Q: What is the starting design, and how does it sit on its target?

A: The target is an Rrf2 family transcriptional regulator from Planctomycetota, possibly one domain of it: MSILLSRSCEYAIQSILYIASMGNDTPVQQREISKTLNIPSPFLGKILQSLVHSKILVSQKGKSGGFLLVKPAKEIYLYEIMKIVEGDNFLEGCFLGFPGCNDDAPCPLHNHWKKAKENILELLKKSNLEELSKGLESKIREIAKLCNISGEK

The starting binder is a 90-residue minibinder: GKAEKEFLKAVEKLRKSKPKVMWKDAMKLVKSLEKFSKKEAEKLMKKYAKYFSKKILENIRRQAFRFLLLDPENQGVHLAVYDVVLEALQ

Here is the predicted structure of the unmutated complex.
């Protein structure tokens, strides 16, 4: 489970990075995502439909169907996914939970949290799905290489 | 042998493949290599990778990565295929 993200957002990001790794020419079925990522299928179904509704994914019907990105992975940013799943108020508000905390009436952590939020938001806004999926693909390859150095298959 | 004939049939089908079905033909090629050891699969892919377009190689890379995750019993074969194709794409 992610330290920062809700379970829904964690699963959404993992699922969309898996879809992105297949390019925009291989439809990916919900069952495959559920099996590969060990995500409960009913929960995953709700997440995928939210992404379809928000025009991030398109669903192709039929035996050879599945989910595809609406546009190239390099044009989709992690921030967009976070907004869809967590809502527009992601990271808004006071770290300590006080109502009315702002620059004019700060809580003791207000300024430190403001800087931390800016860094988190910057990371999300500059991180596109192509870069992330390629990086994760490379990491998974290296792990698999270490695990399979002596095997015949 | 029989396994090599199946692989060669998959190679020819993939070379003629249309964009919409290319991922399926690439998948069949990758799966046809599961009958081999990882060293044999590496040799076959090195021999034939030069005859594939960049688009075909990218499809093979994606399917090899897919089955690296889905098929732990043949992980070495899928990794070998992935590595050969990755080098050919450079």
């Amino acid at each position: 489970m992610s330290i920062l993200l809700s379970r829904s957002c964690e699963y959404a990001i993992q699922s969309i990075l898996y879809i992105a790794s297949m390019g925009n020419d291989t439809p990916v079925q919900q069952r495959e995502i559920s099996k590969t990522l060990n995500i409960p299928s009913p929960f995953l179904g709700k997440i995928l439909q939210s992404l379809v509704h928000s025009k991030i994914l398109v669903s192709q019907k039929g035996k050879s169907g599945g989910f595809l990105l609406v546009k190239p992975a390099k044009e989709i940013y992690l921030y967009e996914i976070m907004k869809i799943v967590e809502g527009d108020n992601f990271l808004e508000g006071c770290f300590l939970g006080f109502p009315g905390c702002n620059d004019d009436a700060p809580c003791p952590l207000h300024n430190h949290w403001k800087k931390a939020k800016e860094n988190i938001l910057e990371l999300l806004k500059k991180s596109n799905l192509e870069e992330l999926s390629k990086g994760l693909e490379s990491k998974i390859r290296e792990i698999a290489k270490l695990c399979n150095i002596s095997g015949e298959k | 042998g029989k396994a090599e004939k199946e692989f060669l049939k998959a190679v020819e089908k993939l070379r003629k493949s249309k964009p919409k079905v290319m991922w399926k033909d690439a998948m069949k090629l990758v799966k046809s290599l599961e009958k081999f050891s990882k060293k044999e699969a590496e040799k076959l892919m090195k021999k034939y990778a030069k005859y594939f377009s960049k688009k075909i190689l990218e499809n093979i890379r994606r399917q090899a990565f897919r089955f690296l995750l889905l098929d732990p019993e043949n992980q070495g074969v899928h990794l070998a295929v992935y590595d050969v194709v990755l080098e050919a794409l450079q």

All structures and outcomes here are computed predictions, with no binding measurements behind them. The binder's helix 4 lies across target Tyr18, Met22, Glu32 and Ile140, while helix 5 follows the target helix carrying Glu137, Arg141 and Ala144. Binder Trp23 rests on a target loop, and binder Lys38 meets the target's C-terminal tail.

Q: What does swapping binder Trp23 to Tyr, in helix 2, do?

A: It is computed to be unfavorable. Both rings lie against target Asp25, Thr26 and Pro27, but the smaller tyrosine may cover that loop less well. Binder Gln63 also loses its hydrogen bond to target Thr26.

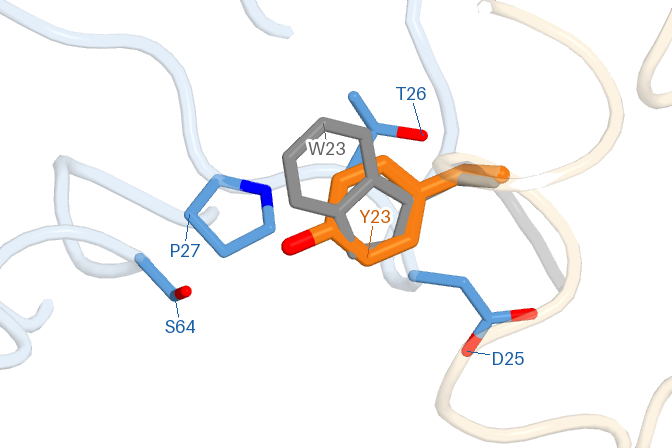
Binder Trp23 to Tyr, with the old side chain gray, the new one orange, and target Asp25, Thr26, Pro27 and Ser64 blue. The close-ups each come from a single predicted structure, whose polar contacts are dashed; a bond that most other predictions lack is treated as absent in the text.

Q: And Leu69 to Met, in the binder's helix 4?

A: This step is computed to be about neutral. Methionine keeps leucine's packing against target Tyr18 and Thr36 and also reaches Ile140. Either hydrophobic side chain seems to fit, and leucine stays.

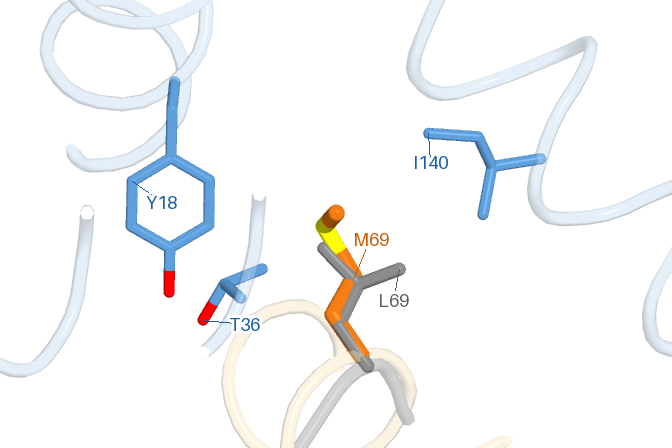
Binder Leu69 to Met, near target Tyr18, Thr36 and Ile140.

Q: How about binder Leu70 to Ala with Leu79 to Gly?

A: The pair is computed to be unfavorable. The leucines lie against target Glu32 and Lys145 respectively, while their replacements only graze Thr36 and Arg141. Lost packing is a likely cause, and glycine may also loosen helix 5, but the effects can't be separated.

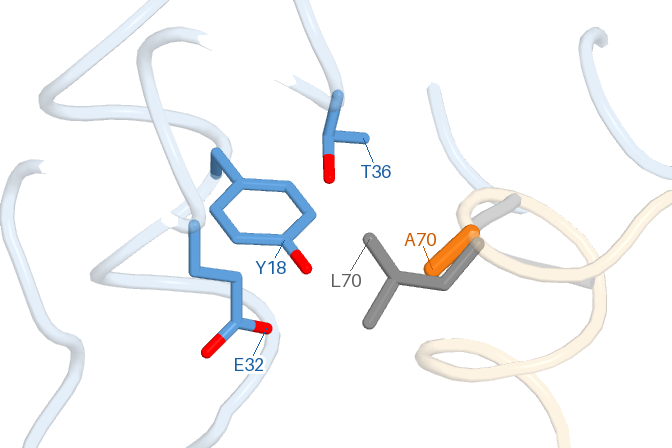
Binder Leu70 to Ala, near target Tyr18, Glu32 and Thr36.

Q: What comes of binder Arg61 to Lys plus Gln75 to Asn?

A: Together they are computed to be strongly unfavorable. Lysine preserves the salt bridge to target Glu137. The shorter Asn75 gives up glutamine's packing on target Ala144 and the backbone hydrogen bond with Lys153. That casts suspicion on position 75, without isolating it.

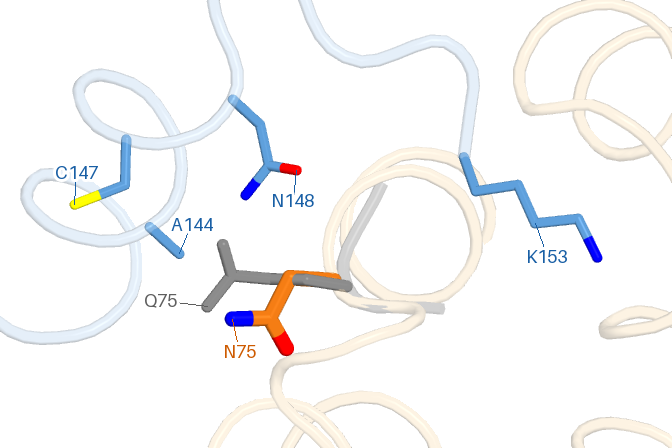
Binder Gln75 to Asn, near target Ala144, Asn148 and Lys153.

Q: Suppose binder Lys38 goes to Val and Gly76 to Trp?

A: That is computed to be unfavorable. Lys38 hydrogen-bonds to target Asn148, Gly151 and Glu152, whereas the short, nonpolar valine makes no lasting contact. Trp76 leans on target Asn148 but loses glycine's backbone bond with Lys153. Both swaps plausibly disturb the hold on the tail.

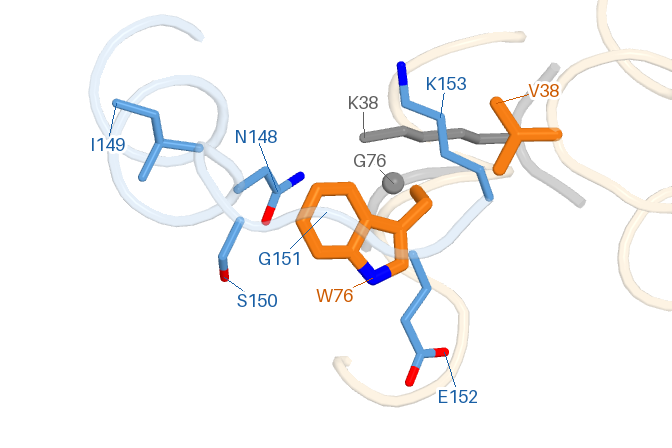
Binder Lys38 to Val and Gly76 to Trp, beside target Asn148 through Lys153.

Q: What about binder Glu34 to Gln in helix 2, with Arg62 to Asn in helix 4?

A: The step is computed to be favorable, and both swaps carry forward into the best design so far. Position 34 keeps its backbone hydrogen bond to target Lys153. At 62, arginine's salt bridge to target Asp25 and packing on Gly23 give way to a hydrogen bond with the backbone of Met22, a residue both side chains lie against. Binder Arg61 also loses its bridge to target Glu137. A short amide may suit this spot, though either swap could supply the gain.

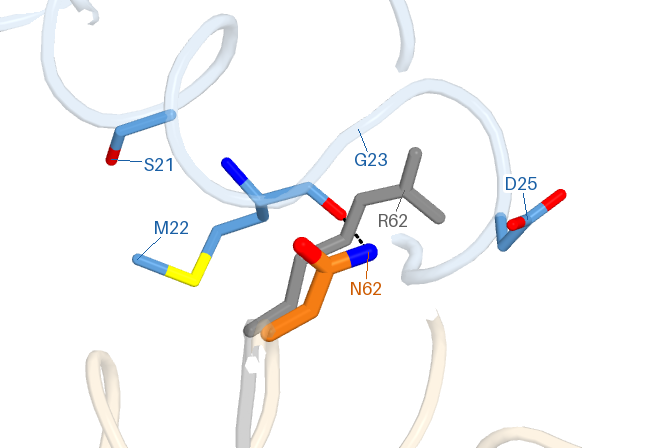
Binder Arg62 to Asn, near target Met22, Gly23 and Asp25.

Q: On that design, how do binder Trp23 to Lys and Arg66 to Ile fare?

A: They are computed to be strongly unfavorable, and the binder has no reliable placement. The swaps remove the ring covering target Asp25 to Pro27, along with the arginine that lies on target Met22 and pairs with Glu32. Either loss could matter.

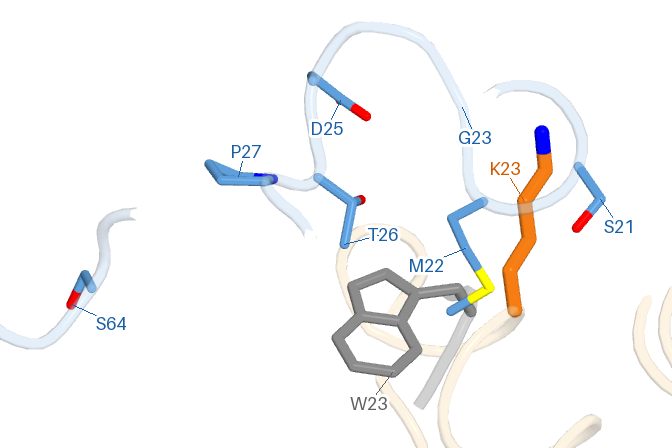
Binder Trp23 to Lys, near target Asp25, Thr26 and Pro27.

Q: And binder Arg66 to Asn with Leu86 to Gln?

A: This pair is also computed to be strongly unfavorable, with the docking left uncertain. Asparagine lacks the charge and reach that arginine offers target Glu32. Leu86 has no lasting target contact, so position 66 is the likelier cause, although Gln86 could affect the binder's own fold.

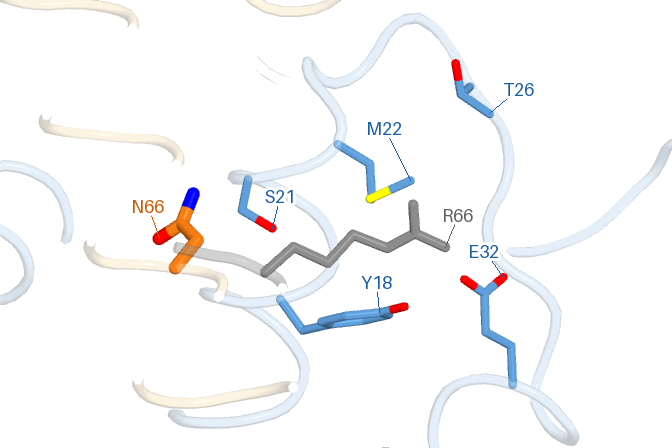
Binder Arg66 to Asn, near target Met22 and Glu32.

Q: What happens with Leu68 to Met, in the binder's helix 4?

A: It is computed to be favorable, so Met68 joins the best design so far. The local contacts don't explain this: leucine packs against target Ala144, and methionine only brushes it. Elsewhere, binder Lys38 gains a hydrogen bond to the backbone of target Ser150 and packing on Lys153. Binder Leu69 loses a contact it has picked up with target Ile140, and binder Gln75 loses its backbone bond to Lys153. The flexible methionine may let the binder settle differently against the tail.

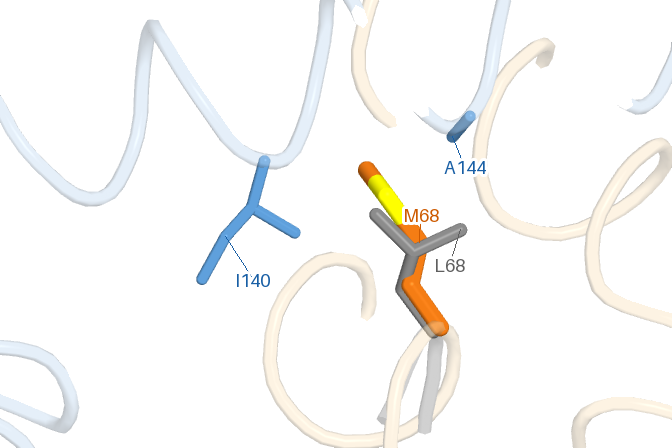
Binder Leu68 to Met, near target Ile140 and Ala144.

Q: From there, what do binder Phe65 to Ala and Leu79 to Val do?

A: The combination is computed to be strongly unfavorable. Phe65 spans target Ser21, Met22, Glu137 and Ile140, linking two target helices, while alanine reaches only Glu137. Val79 keeps target Ala144 but loses Lys145. New polar contacts from binder Arg61 and Asn62 to target Glu137 apparently can't replace the hydrophobic bulk, though neither swap is isolated.

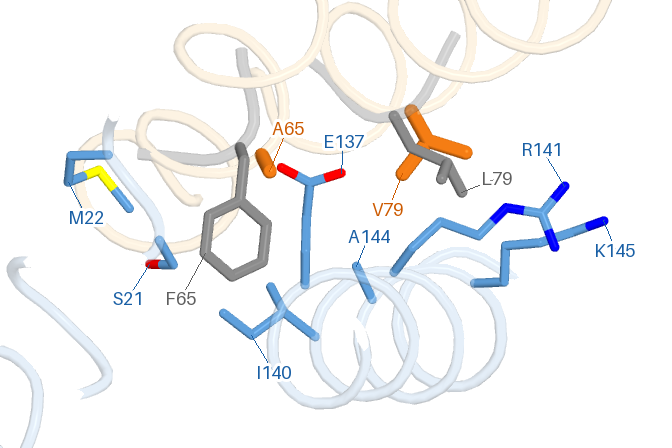
Binder Phe65 to Ala and Leu79 to Val, near target Met22, Glu137, Ile140, Ala144 and Lys145.

Q: How does Tyr82 to His, in the binder's helix 5, turn out?

A: It is computed to be unfavorable. Histidine keeps tyrosine's hydrogen bond to target Glu137 and its packing on Glu137 and Arg141, even adding a hydrogen bond to Arg141. Those contacts don't explain the decline. Binder Lys38 loses bonds to target Ser150, Gly151 and Glu152, so the cost may lie at the tail.

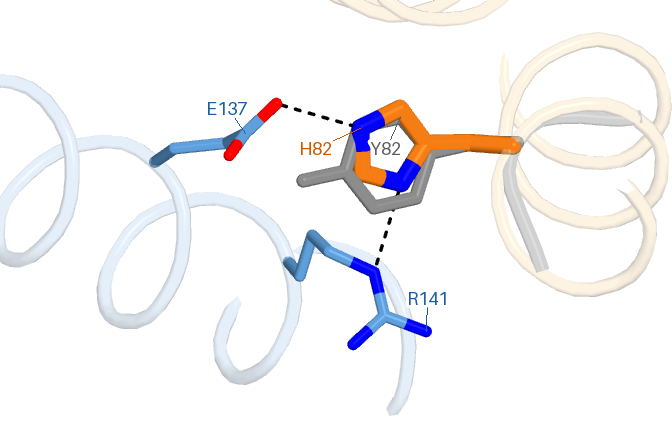
Binder Tyr82 to His, near target Glu137 and Arg141.

Q: What about binder Arg66 to Lys together with Tyr82 to Trp?

A: This step is computed to be strongly unfavorable and yields no dependable pose. Lysine keeps the charge but lacks arginine's broad, flat end for meeting target Glu32 and Met22. Tryptophan is bulkier than tyrosine and has no hydroxyl to offer target Glu137. Either could be responsible.

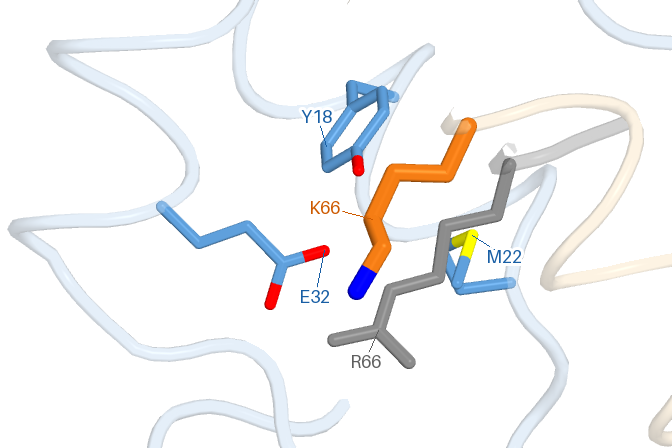
Binder Arg66 to Lys, near target Tyr18, Met22 and Glu32.

Q: And Arg61 to Ser, in the binder's helix 4?

A: That swap is computed to be unfavorable. In the best design so far, Arg61 only grazes target Glu137, and serine makes no lasting contact. So small a local change explains little, but binder Lys38 again loses bonds to the tail, suggesting an indirect effect.

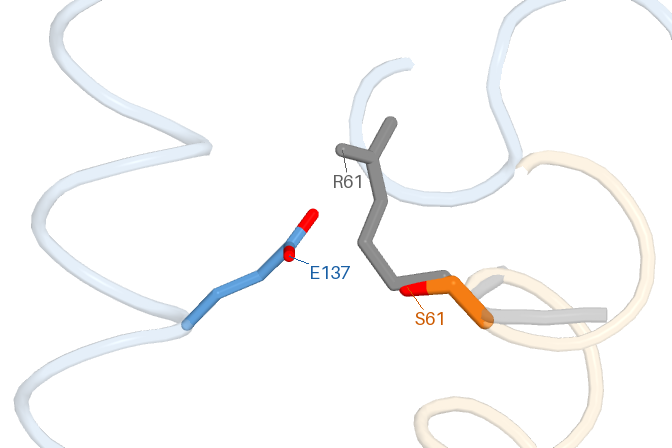
Binder Arg61 to Ser, near target Glu137.

Q: What does binder Asn62 to Lys do?

A: It is computed to be unfavorable. Lysine still lies on target Met22 and restores the salt bridge to Asp25, but gives up the hydrogen bond to Met22's backbone. Taken with the earlier arginine, this suggests that a short backbone-bonding amide serves better here than a long cation.

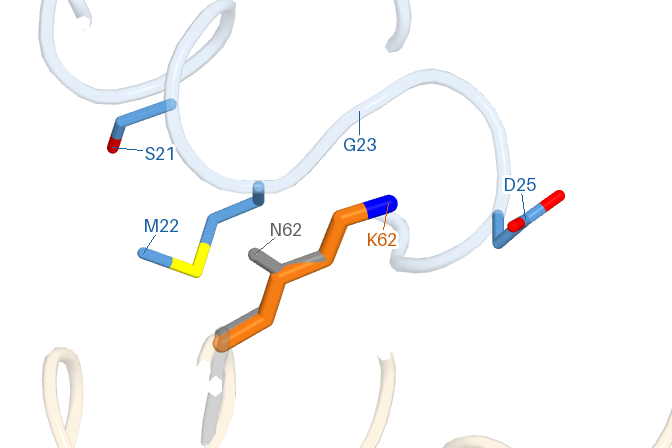
Binder Asn62 to Lys, near target Met22 and Asp25.

Q: How do Pro19 to Glu and Lys24 to Leu, in the binder's helix 2, fare?

A: The two are computed to be unfavorable together. Neither residue at 19 holds a target contact. Leucine's side chain can't make lysine's hydrogen bond to target Ser64, and binder Lys38 loses bonds to the tail. The missing Ser64 bond may contribute, as may removing proline's constraint on the backbone.

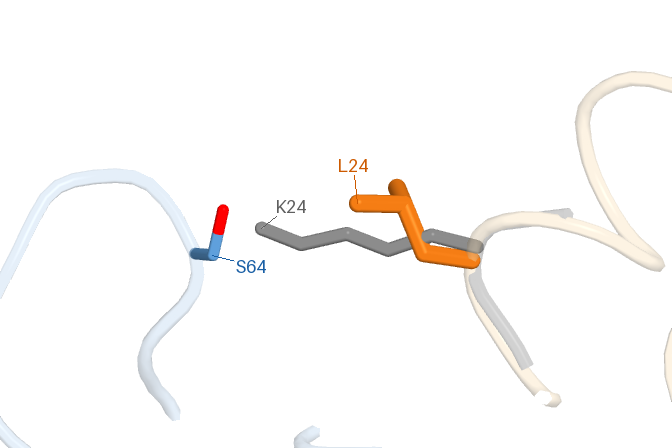
Binder Lys24 to Leu, near target Ser64.

Q: What follows from binder Asn74 to Gln, in a loop, with Asp83 to Asn, in helix 5?

A: The result is computed to be strongly unfavorable. Position 74 loses only a faint touch on target Lys153. Neutral Asn83 reduces the salt bridge with target Arg141 to a hydrogen bond, and binder Gln34 and Lys38 lose bonds to the tail. The missing charge is a plausible cause, but it isn't isolated.

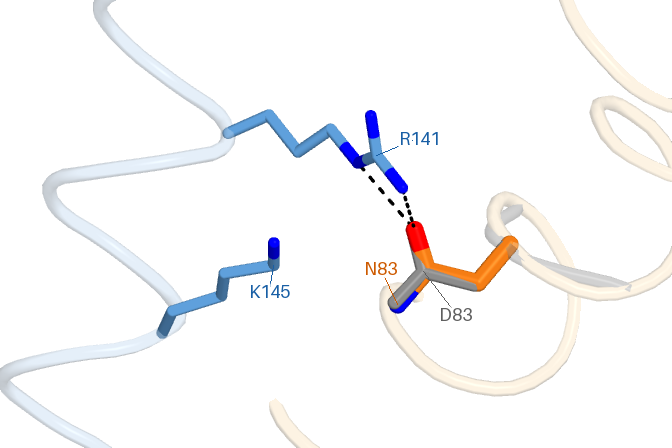
Binder Asp83 to Asn, near target Arg141 and Lys145.

Q: And Leu70 to Phe, in the binder's helix 4?

A: On its own, it is computed to be strongly unfavorable, leaving the binder without a trustworthy pose. Leucine fits against target Glu32, the partner of binder Arg66. A larger, rigid ring may crowd that spot.

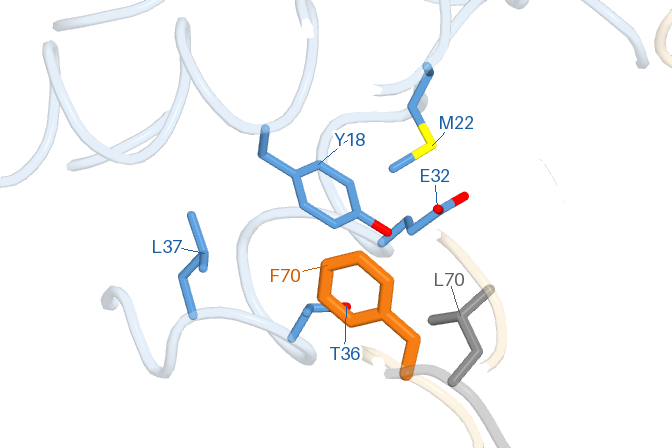
Binder Leu70 to Phe laid onto the earlier design's pose, near target Tyr18, Glu32 and Thr36.

Q: Which design is best overall?

A: The one carrying Glu34 to Gln, Arg62 to Asn and Leu68 to Met. It is computed to be far more favorable than the start, with a confidently predicted interface.

Its sequence is: GKAEKEFLKAVEKLRKSKPKVMWKDAMKLVKSLQKFSKKEAEKLMKKYAKYFSKKILENIRNQAFRFMLLDPENQGVHLAVYDVVLEALQ

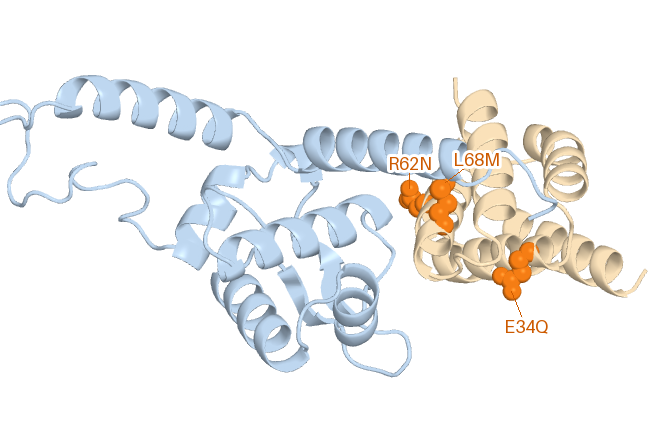
The whole final complex, with the target pale blue, the binder pale orange, and side chains that differ from the start as orange spheres.

Q: What does this target want from a binder?

A: The predictions favor well-sized hydrophobic side chains across the center. On the binder, that means Phe65 spanning target Met22 and Ile140, Leu or Met at 69 against target Tyr18 and Thr36, Leu70 against target Glu32, and Leu79 along target Ala144 and Lys145. Methionine is preferred at 68, and the broad ring of Trp23 on the target's Asp25 to Pro27 loop.

Among polar residues, they favor binder Asn62 at the backbone of target Met22, Tyr82 at target Glu137, and a retained Arg61. Binder Arg66 paired with target Glu32, Asp83 with target Arg141, and Lys24 with target Ser64 also look worth keeping, as do binder Lys38, Gln75 and Gly76 along the tail. Evidence for these, and for Phe65 and Leu79, comes from paired swaps.

The predictions argue against shrinking the central side chains, a phenylalanine at binder position 70, a long cation at 62, and loosening the hold on the target's tail. An extra hydrogen bond or salt bridge is not enough by itself to improve predicted binding.